# A helical minibinder for acyl carrier protein

The target is acyl carrier protein from Streptococcaceae: MYDTQKIEGIRQIFITNGINIEYGEEDKIIDLDSLNFLSIMIDLEDFLGVALDDNEALFSLDYDTVTFNKILNCIESYIK

The starting design is a 77-residue minibinder: SERERARRLAAQLIRSVRAVIRLAERIGMPEDEAEALLEEIRRAADGLTPEAQPEYLRRMFRIYRRLRRHERRLRAQ

The two are predicted to dock like this:
Amino acid sequence: MYDTQKIEGIRQIFITNGINIEYGEEDKIIDLDSLNFLSIMIDLEDFLGVALDDNEALFSLDYDTVTFNKILNCIESYIK
Amino acid sequence: SERERARRLAAQLIRSVRAVIRLAERIGMPEDEAEALLEEIRRAADGLTPEAQPEYLRRMFRIYRRLRRHERRLRAQ
Repeated sequence: MYDTQKIEGIRQIFITNGINIEYGEEDKIIDLDSLNFLSIMIDLEDFLGVALDDNEALFSLDYDTVTFNKILNCIESYIK
Repeated sequence: SERERARRLAAQLIRSVRAVIRLAERIGMPEDEAEALLEEIRRAADGLTPEAQPEYLRRMFRIYRRLRRHERRLRAQ
């Protein structure tokens, strides 16, 4: 059970970084690469007010299978 | 496969280095600082294995974050 306003803020961060997350497509594989990943991570830190560089799950993501929901699960403790 | 994983590792290495270099160029990093940055990246990548990739990417993130914060300060002037 996630805070809806936080989810929408995170969706906008992805959109601003060139990854469109349409409603109902949160489980579709997204076009994440190291460039937009690094940029998204910084925007997430600013939005959530936390440091994410020690988050093992985020830095172990398989870019061939990553989805919006998988990234949310990696930061679940900050968006409840 | 092992070969497929090695290819993905190499691709992610190249992309993360390019991301950092593009940002350093965008903020007009002085040549001596750029040379030190490239050396830091090279040392981080030396002997890199798939098992070490998360730590490498974390180190690249910390570099990128430092540069992005510098860029934001410049834009706020």

The target site has a hydrophobic patch made of L35, F37, L38, M41, I42 and F59. Acidic residues border it, including D43, E45, D46, D53 and D54, while D33, S34, Y63 and D64 form a polar edge. The binder lays its third helix over the patch, with P54, L57, F61 and Y64 facing in and a series of arginines reaching for the acids. Its first helix meets the polar edge through R8 and Q12.

All structures and binding effects here are model predictions, and experiments might show something different. Each variant is built on the running best and compared with it, beginning with the starting design.

## Helix 3 and the acidic border

R62->Y/R68->L/R72->K is predicted to bind more weakly than the starting design. Tyrosine at 62 gives up the salt bridges to target D53 and D54. Leucine at 68 still rests on target I42 but cannot hydrogen-bond to S39 or pair with D43, and lysine at 72 keeps target D46 while losing D43. Binder R15 picks up a salt bridge to target D33, yet the net loss of charge pairing is the likely cost.

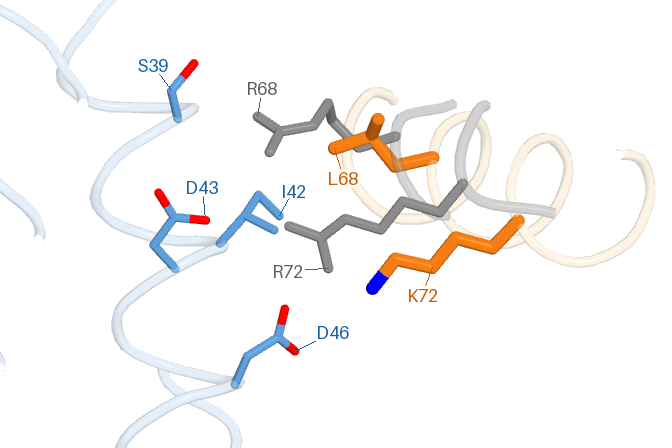
R68->L and R72->K near target S39, I42, D43 and D46, with old side chains in gray, new ones in orange and target residues in blue. Dashes in these pictures mark polar contacts in a single prediction; a bond that most other predictions lack is treated as absent in the text.

P54->Q, early in helix 3, makes a poorer predicted binder. Glutamine keeps the proline's contact with target F59 and adds hydrogen bonds to target S60 and the backbone of E56. Elsewhere, binder L57 leaves target F37, and binder R69 loses its salt bridge to target E45. Hydrogen bonds at a surface compete with water, so the new ones may be worth less than what is lost.

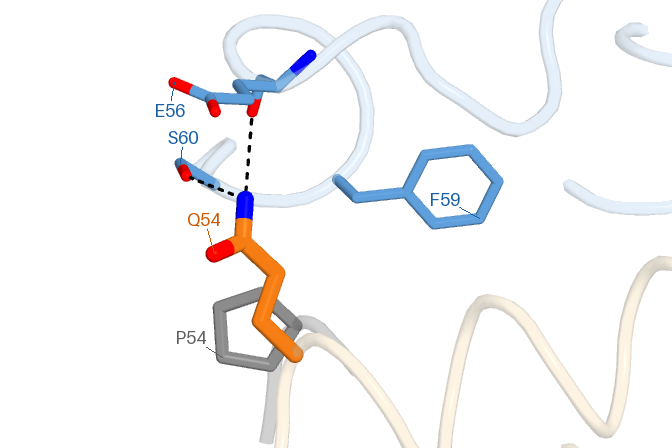
P54->Q with target E56, F59 and S60.

With R72->N, predicted binding is about the same. Asparagine, near the end of helix 3, drops the salt bridges to target D43 and D46, and binder Q12 also loses its backbone hydrogen bond to target S34. Those bridges apparently contribute little, as is often true of charge pairs at the margin of an interface.

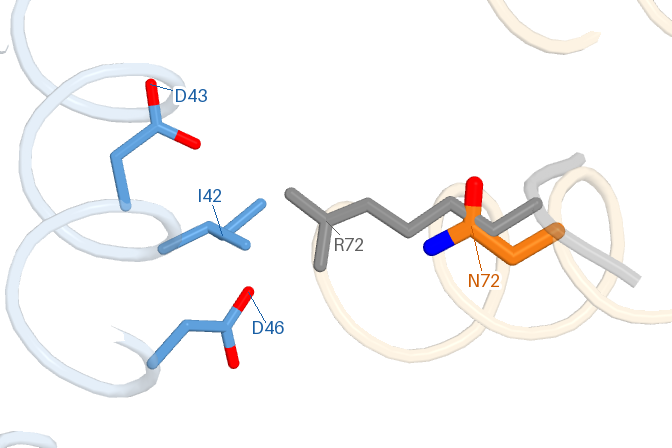
R72->N beside target I42, D43 and D46.

E31->R/R72->E is about as likely to bind as the starting design, by the model. Binder position 31 lies in a loop and has no lasting contact with the target in either form. Glutamate at 72 puts a negative charge near target D46, and binder R65 stops packing against target D53. Tolerating even a charge reversal suggests that 72 is a forgiving position. The starting design remains the running best.

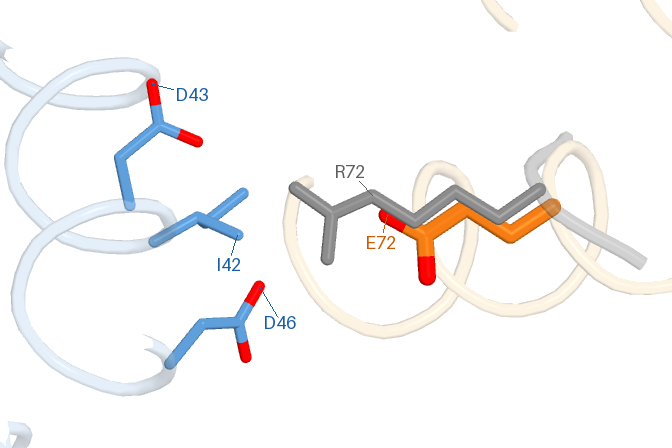
R72->E beside target I42, D43 and D46.

## Helix 1 at the polar edge

Q12->D/S16->A is predicted to bind more tightly and becomes the running best. Binder Q12 makes a backbone hydrogen bond to target S34 and leans on target Y63. The shorter aspartate instead sits against target D33 and S34, hydrogen-bonding to both the side chain and the backbone of S34. Alanine at 16 packs against that same residue, which the original serine only grazes.

A closer fit around target S34 seems to outweigh two drawbacks: the aspartate's nearness to the negative charge of target D33, and the loss of the bridge from binder R68 to target D43. The two mutations arrive together, so neither can take sole credit.

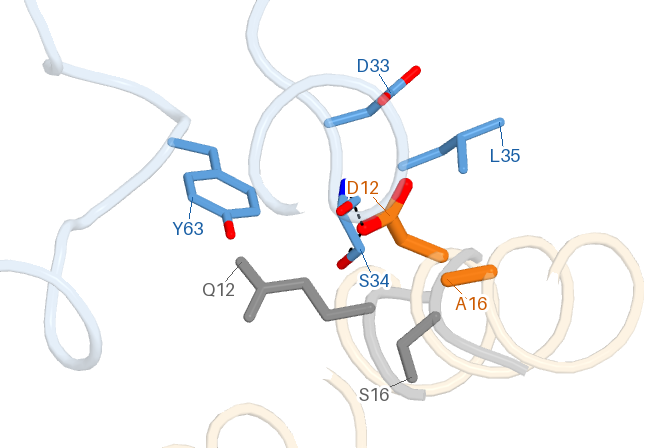
Q12->D and S16->A with target D33, S34, L35 and Y63.

## The hydrophobic patch and its flanks

P54->Y/L57->V/F61->I is far less likely to bind, by the model. In the running best, these helix 3 residues all touch target F59. Binder L57 also meets target F37, and binder F61 reaches across target L38, M41, I42, E45 and D53. The variant cannot be placed reliably, so its contacts are unknown. Valine and isoleucine are smaller than the residues they replace and branch near the backbone, which could leave the patch poorly filled, while tyrosine adds bulk at 54.

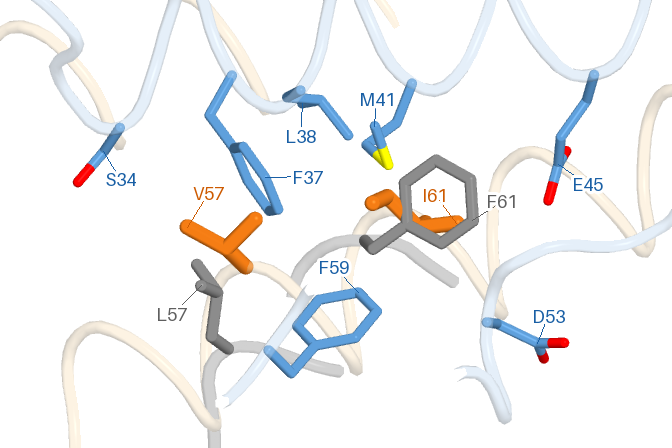
F61->I and L57->V with target F37, L38, M41, F59 and their neighbors.

Predicted binding is much weaker for F61->M/R62->L/Y64->N, and no dependable arrangement of the complex emerges. The mutations remove two aromatic rings from the patch: binder F61, and binder Y64, which covers target L38 and I42 and hydrogen-bonds to S39. Leucine at 62 also cannot form the salt bridges to target D53 and D54. Losing hydrophobic cover and charge pairing together is a plausible explanation.

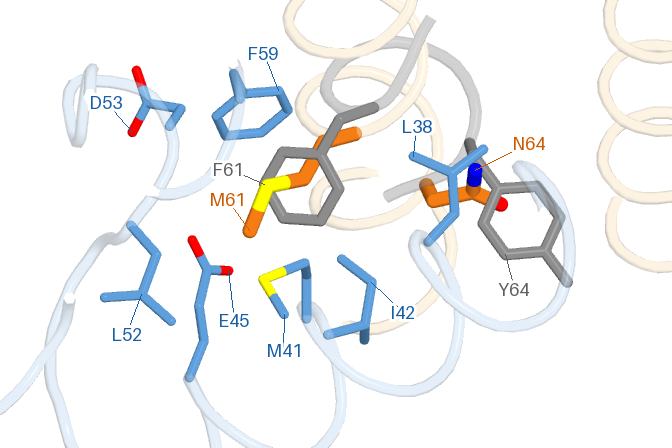
F61->M and Y64->N among target L38, M41, I42, E45, D53 and F59.

D12->K/R65->N gives a far poorer predicted binder. It replaces the helix 1 aspartate that bonds to target S34, along with the helix 3 arginine that bridges target E45 and D53. Lysine might look like a good partner for target D33, but the model finds no convincing pose in which to check. Either the long side chain at 12 or the short, neutral one at 65 could be responsible.

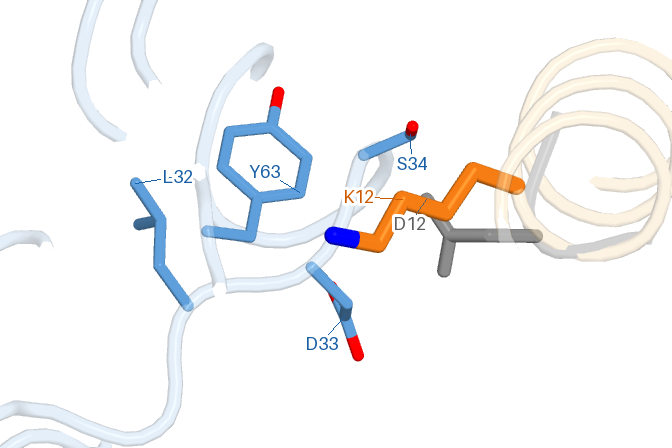
D12->K near target L32, D33, S34 and Y63, with the variant laid onto the earlier design's pose.

## The loop before helix 3

L48->M is more likely to bind, by the model, and is carried forward with D12 and A16. Neither leucine nor methionine at this loop position makes a steady contact with the target, so the contacts do not explain the gain. An effect on how the binder's own helices sit together is one possibility.

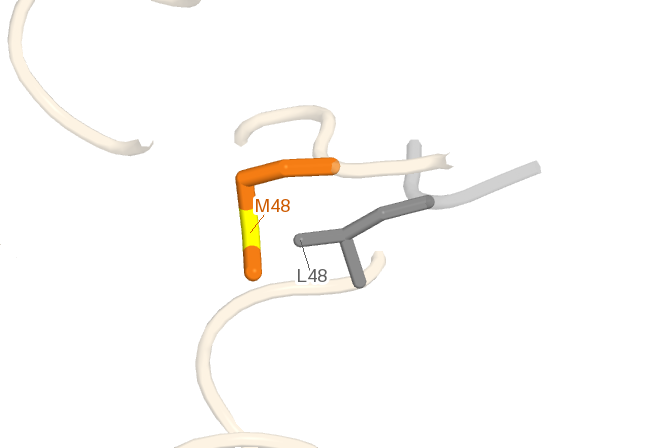
L48->M, with no target residue close enough to be drawn.

## Across helices 1 and 3

R8->N/R65->H is predicted to bind far more weakly than the new running best. Binder R8 pairs with target D64, and binder R65 with target E45 and D53. Both replacements are shorter and largely uncharged, and the variant has no trustworthy pose. This second large drop involving R65 suggests that its reach and charge matter, though each time another mutation accompanies it.

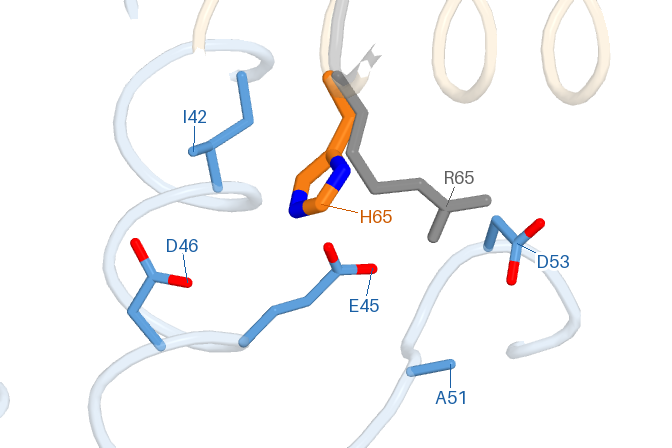
R65->H with target I42, E45, D46, A51 and D53.

For A19->V/P54->I/R58->W, the model makes binding much less likely. Binder A19 fits against target L35, and binder P54 against target F59. Binder R58 lies along target D53 and F59 and donates a hydrogen bond to the D53 backbone. Bulkier side chains may crowd these spots or break that bond, but the variant's placement is too uncertain to tell.

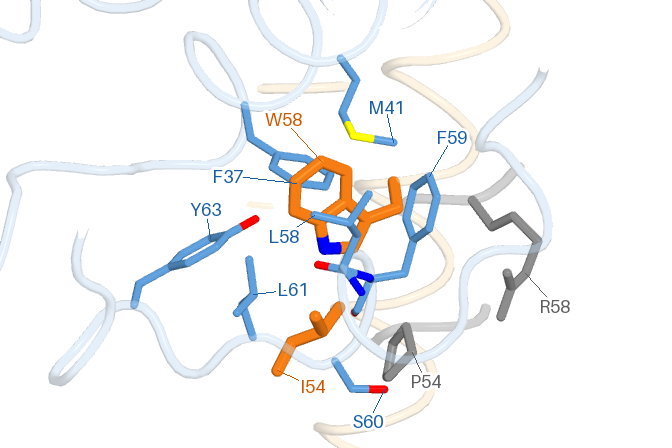
R58->W and P54->I near target F37, M41, F59, S60 and Y63, with the variant laid onto the earlier design's pose.

D12->T/R72->P is a much poorer predicted binder. Threonine at 12 falls back to the contacts of the original glutamine, a backbone hydrogen bond to target S34 and packing against target Y63, and binder A16 comes away from S34. Proline at 72 loses the bridge to target D46. Since asparagine and glutamate are tolerated at 72, likelier causes are the looser fit around target S34, proline's tendency to break helices, or both.

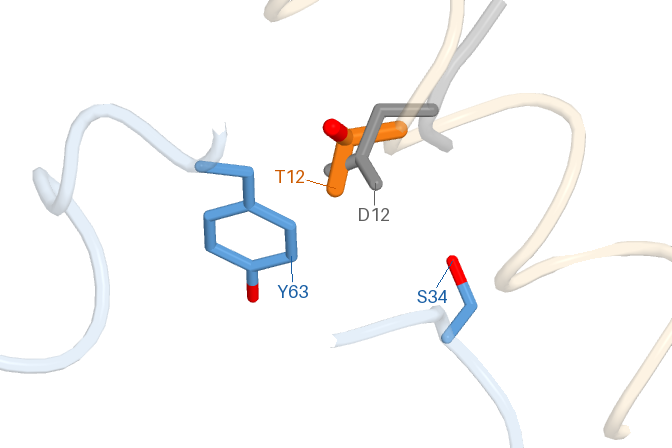
D12->T with target S34 and Y63, with the old binder laid onto the new pose.

L57->V/Y64->N sharply weakens predicted binding. In the running best, binder L57 touches target S34, F37 and F59, while binder Y64 covers target L38 and I42. The variant yields no reliable pose, but a shorter side chain at 57 and a small polar one at 64 would probably bury less of the patch. Each mutation has appeared in an earlier large loss, and here they are damaging together even with binder F61 intact.

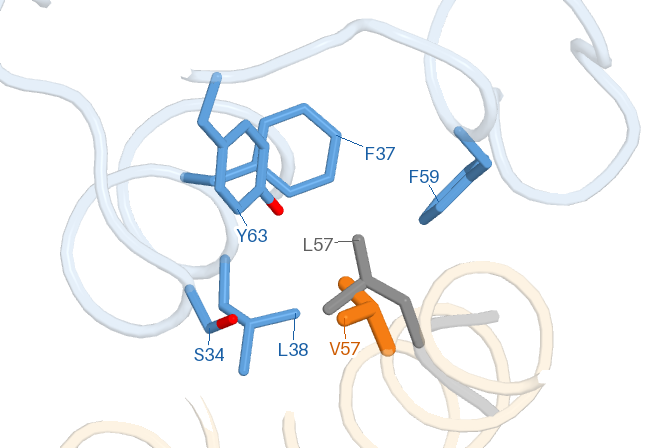
L57->V among target S34, F37, L38, F59 and Y63.

## The first turns of helix 3

R42->E/Q53->Y/M60->L is predicted to bind far more tightly, and all three mutations join the running best. Binder Q53 only brushes target S34 and Y63, whereas tyrosine hydrogen-bonds to both. Leucine at 60 keeps the methionine's contact with target L38, and position 42, in helix 2, makes no lasting contact before or after.

Packing also spreads: binder A16 reaches target L35, binder L57 reaches target L38, and binder R65 reaches target I42. The tyrosine, holding a hydroxyl at the end of a rigid ring, is the most visible explanation, but no variant tests it alone.

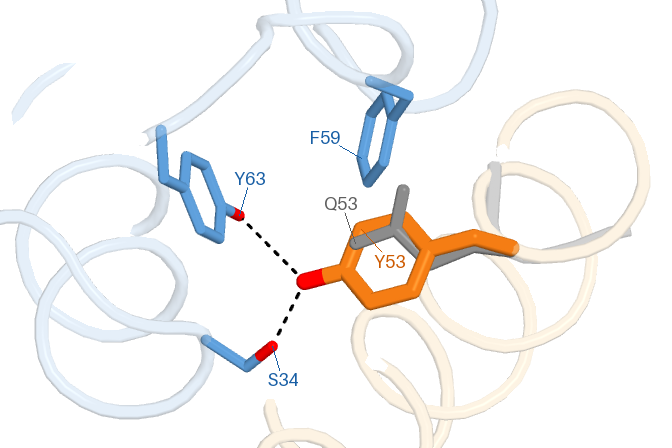
Q53->Y with target S34, F59 and Y63.

By the model, R8->M/Y53->R/L57->M is less likely to bind. Methionine at 8 loses the salt bridge to target D64, although binder R5 takes it over. Arginine at 53 still hydrogen-bonds to target S34 but merely packs against target Y63. Methionine at 57 touches the same target residues as leucine. The missing bond to Y63 or the loss of binder R8 may account for the decline, though a subtler change of fit at 57 is also possible.

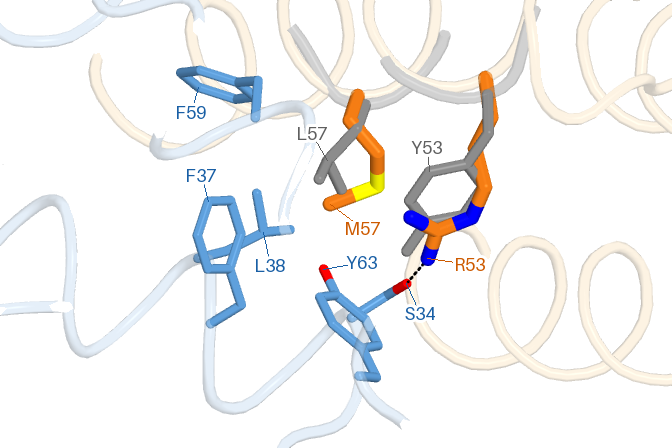
L57->M and Y53->R with target S34, F37, L38, F59 and Y63.

Y56->I leaves predicted binding essentially unchanged and is not kept. Although it sits next to binder L57, position 56 does not engage the target with either side chain. Farther along, binder R69 gains a salt bridge to target D46 and binder R65 loses its packing against target D53, with no evident net effect.

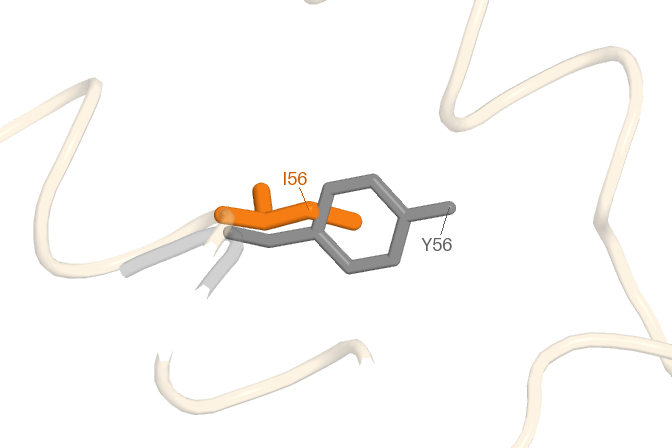
Y56->I, with no target residue near enough to be shown.

## The far end of helix 3

H70->L/R72->E is neither a better nor a poorer predicted binder, so the running best stays. Neither side chain at binder position 70 holds a contact with the target. At 72, the salt bridge to target D46 gives way to two neighboring negative charges, again suggesting that charge matters little here.

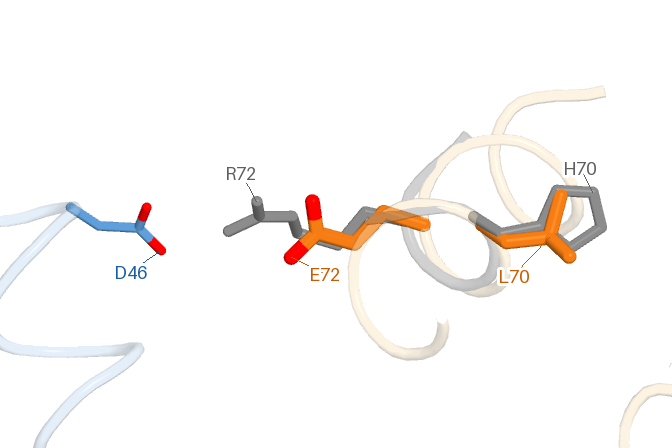
R72->E and H70->L with target D46.

## The whole interface

The best design overall is Q12->D/S16->A/R42->E/L48->M/Q53->Y/M60->L, which is predicted to bind far more tightly than the starting design.

Its sequence is: SERERARRLAADLIRAVRAVIRLAERIGMPEDEAEALLEEIERAADGMTPEAYPEYLRRLFRIYRRLRRHERRLRAQ

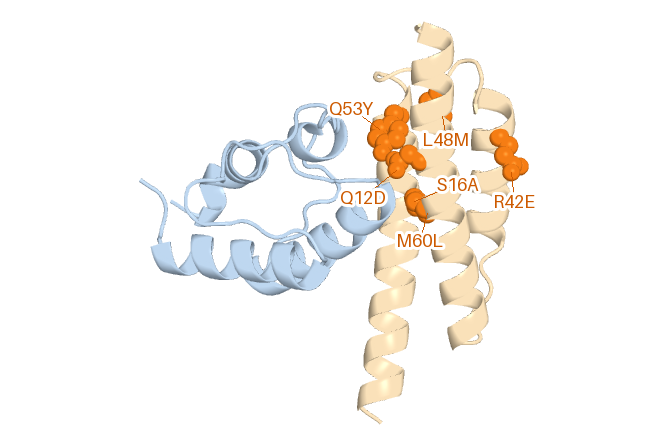
The final complex, with the target in pale blue, the binder in pale orange and the side chains that differ from the start as orange spheres.

The predictions favor a binder that covers the target's hydrophobic patch with large, well-fitting side chains. Binder F61 sits at the center, with leucines at 57 and 60 and tyrosine at 64 around it. Compact residues complete the fit: binder P54 against target F59, and binder A16 and A19 against target L35. At the polar edge, the favored design surrounds target S34 with hydrogen bonds from aspartate at 12 and tyrosine at 53, the latter also bonding to target Y63.

Along the acidic border, the predictions favor keeping binder arginines 58, 62 and 65 facing target E45, D53 and D54, and binder R8 facing target D64. Most of this evidence comes from combined mutations, so it supports groups of residues more firmly than any single one. The charge at binder position 72 appears dispensable.

The changes to avoid, by the model, are shrinking the residues over the patch or making them polar, adding bulk at 19, 54 and 58 together, stripping the central arginines, and probably putting proline late in helix 3. Extra hydrogen bonds are no guarantee either: glutamine at 54 adds them while contacts elsewhere slip, and predicted binding falls.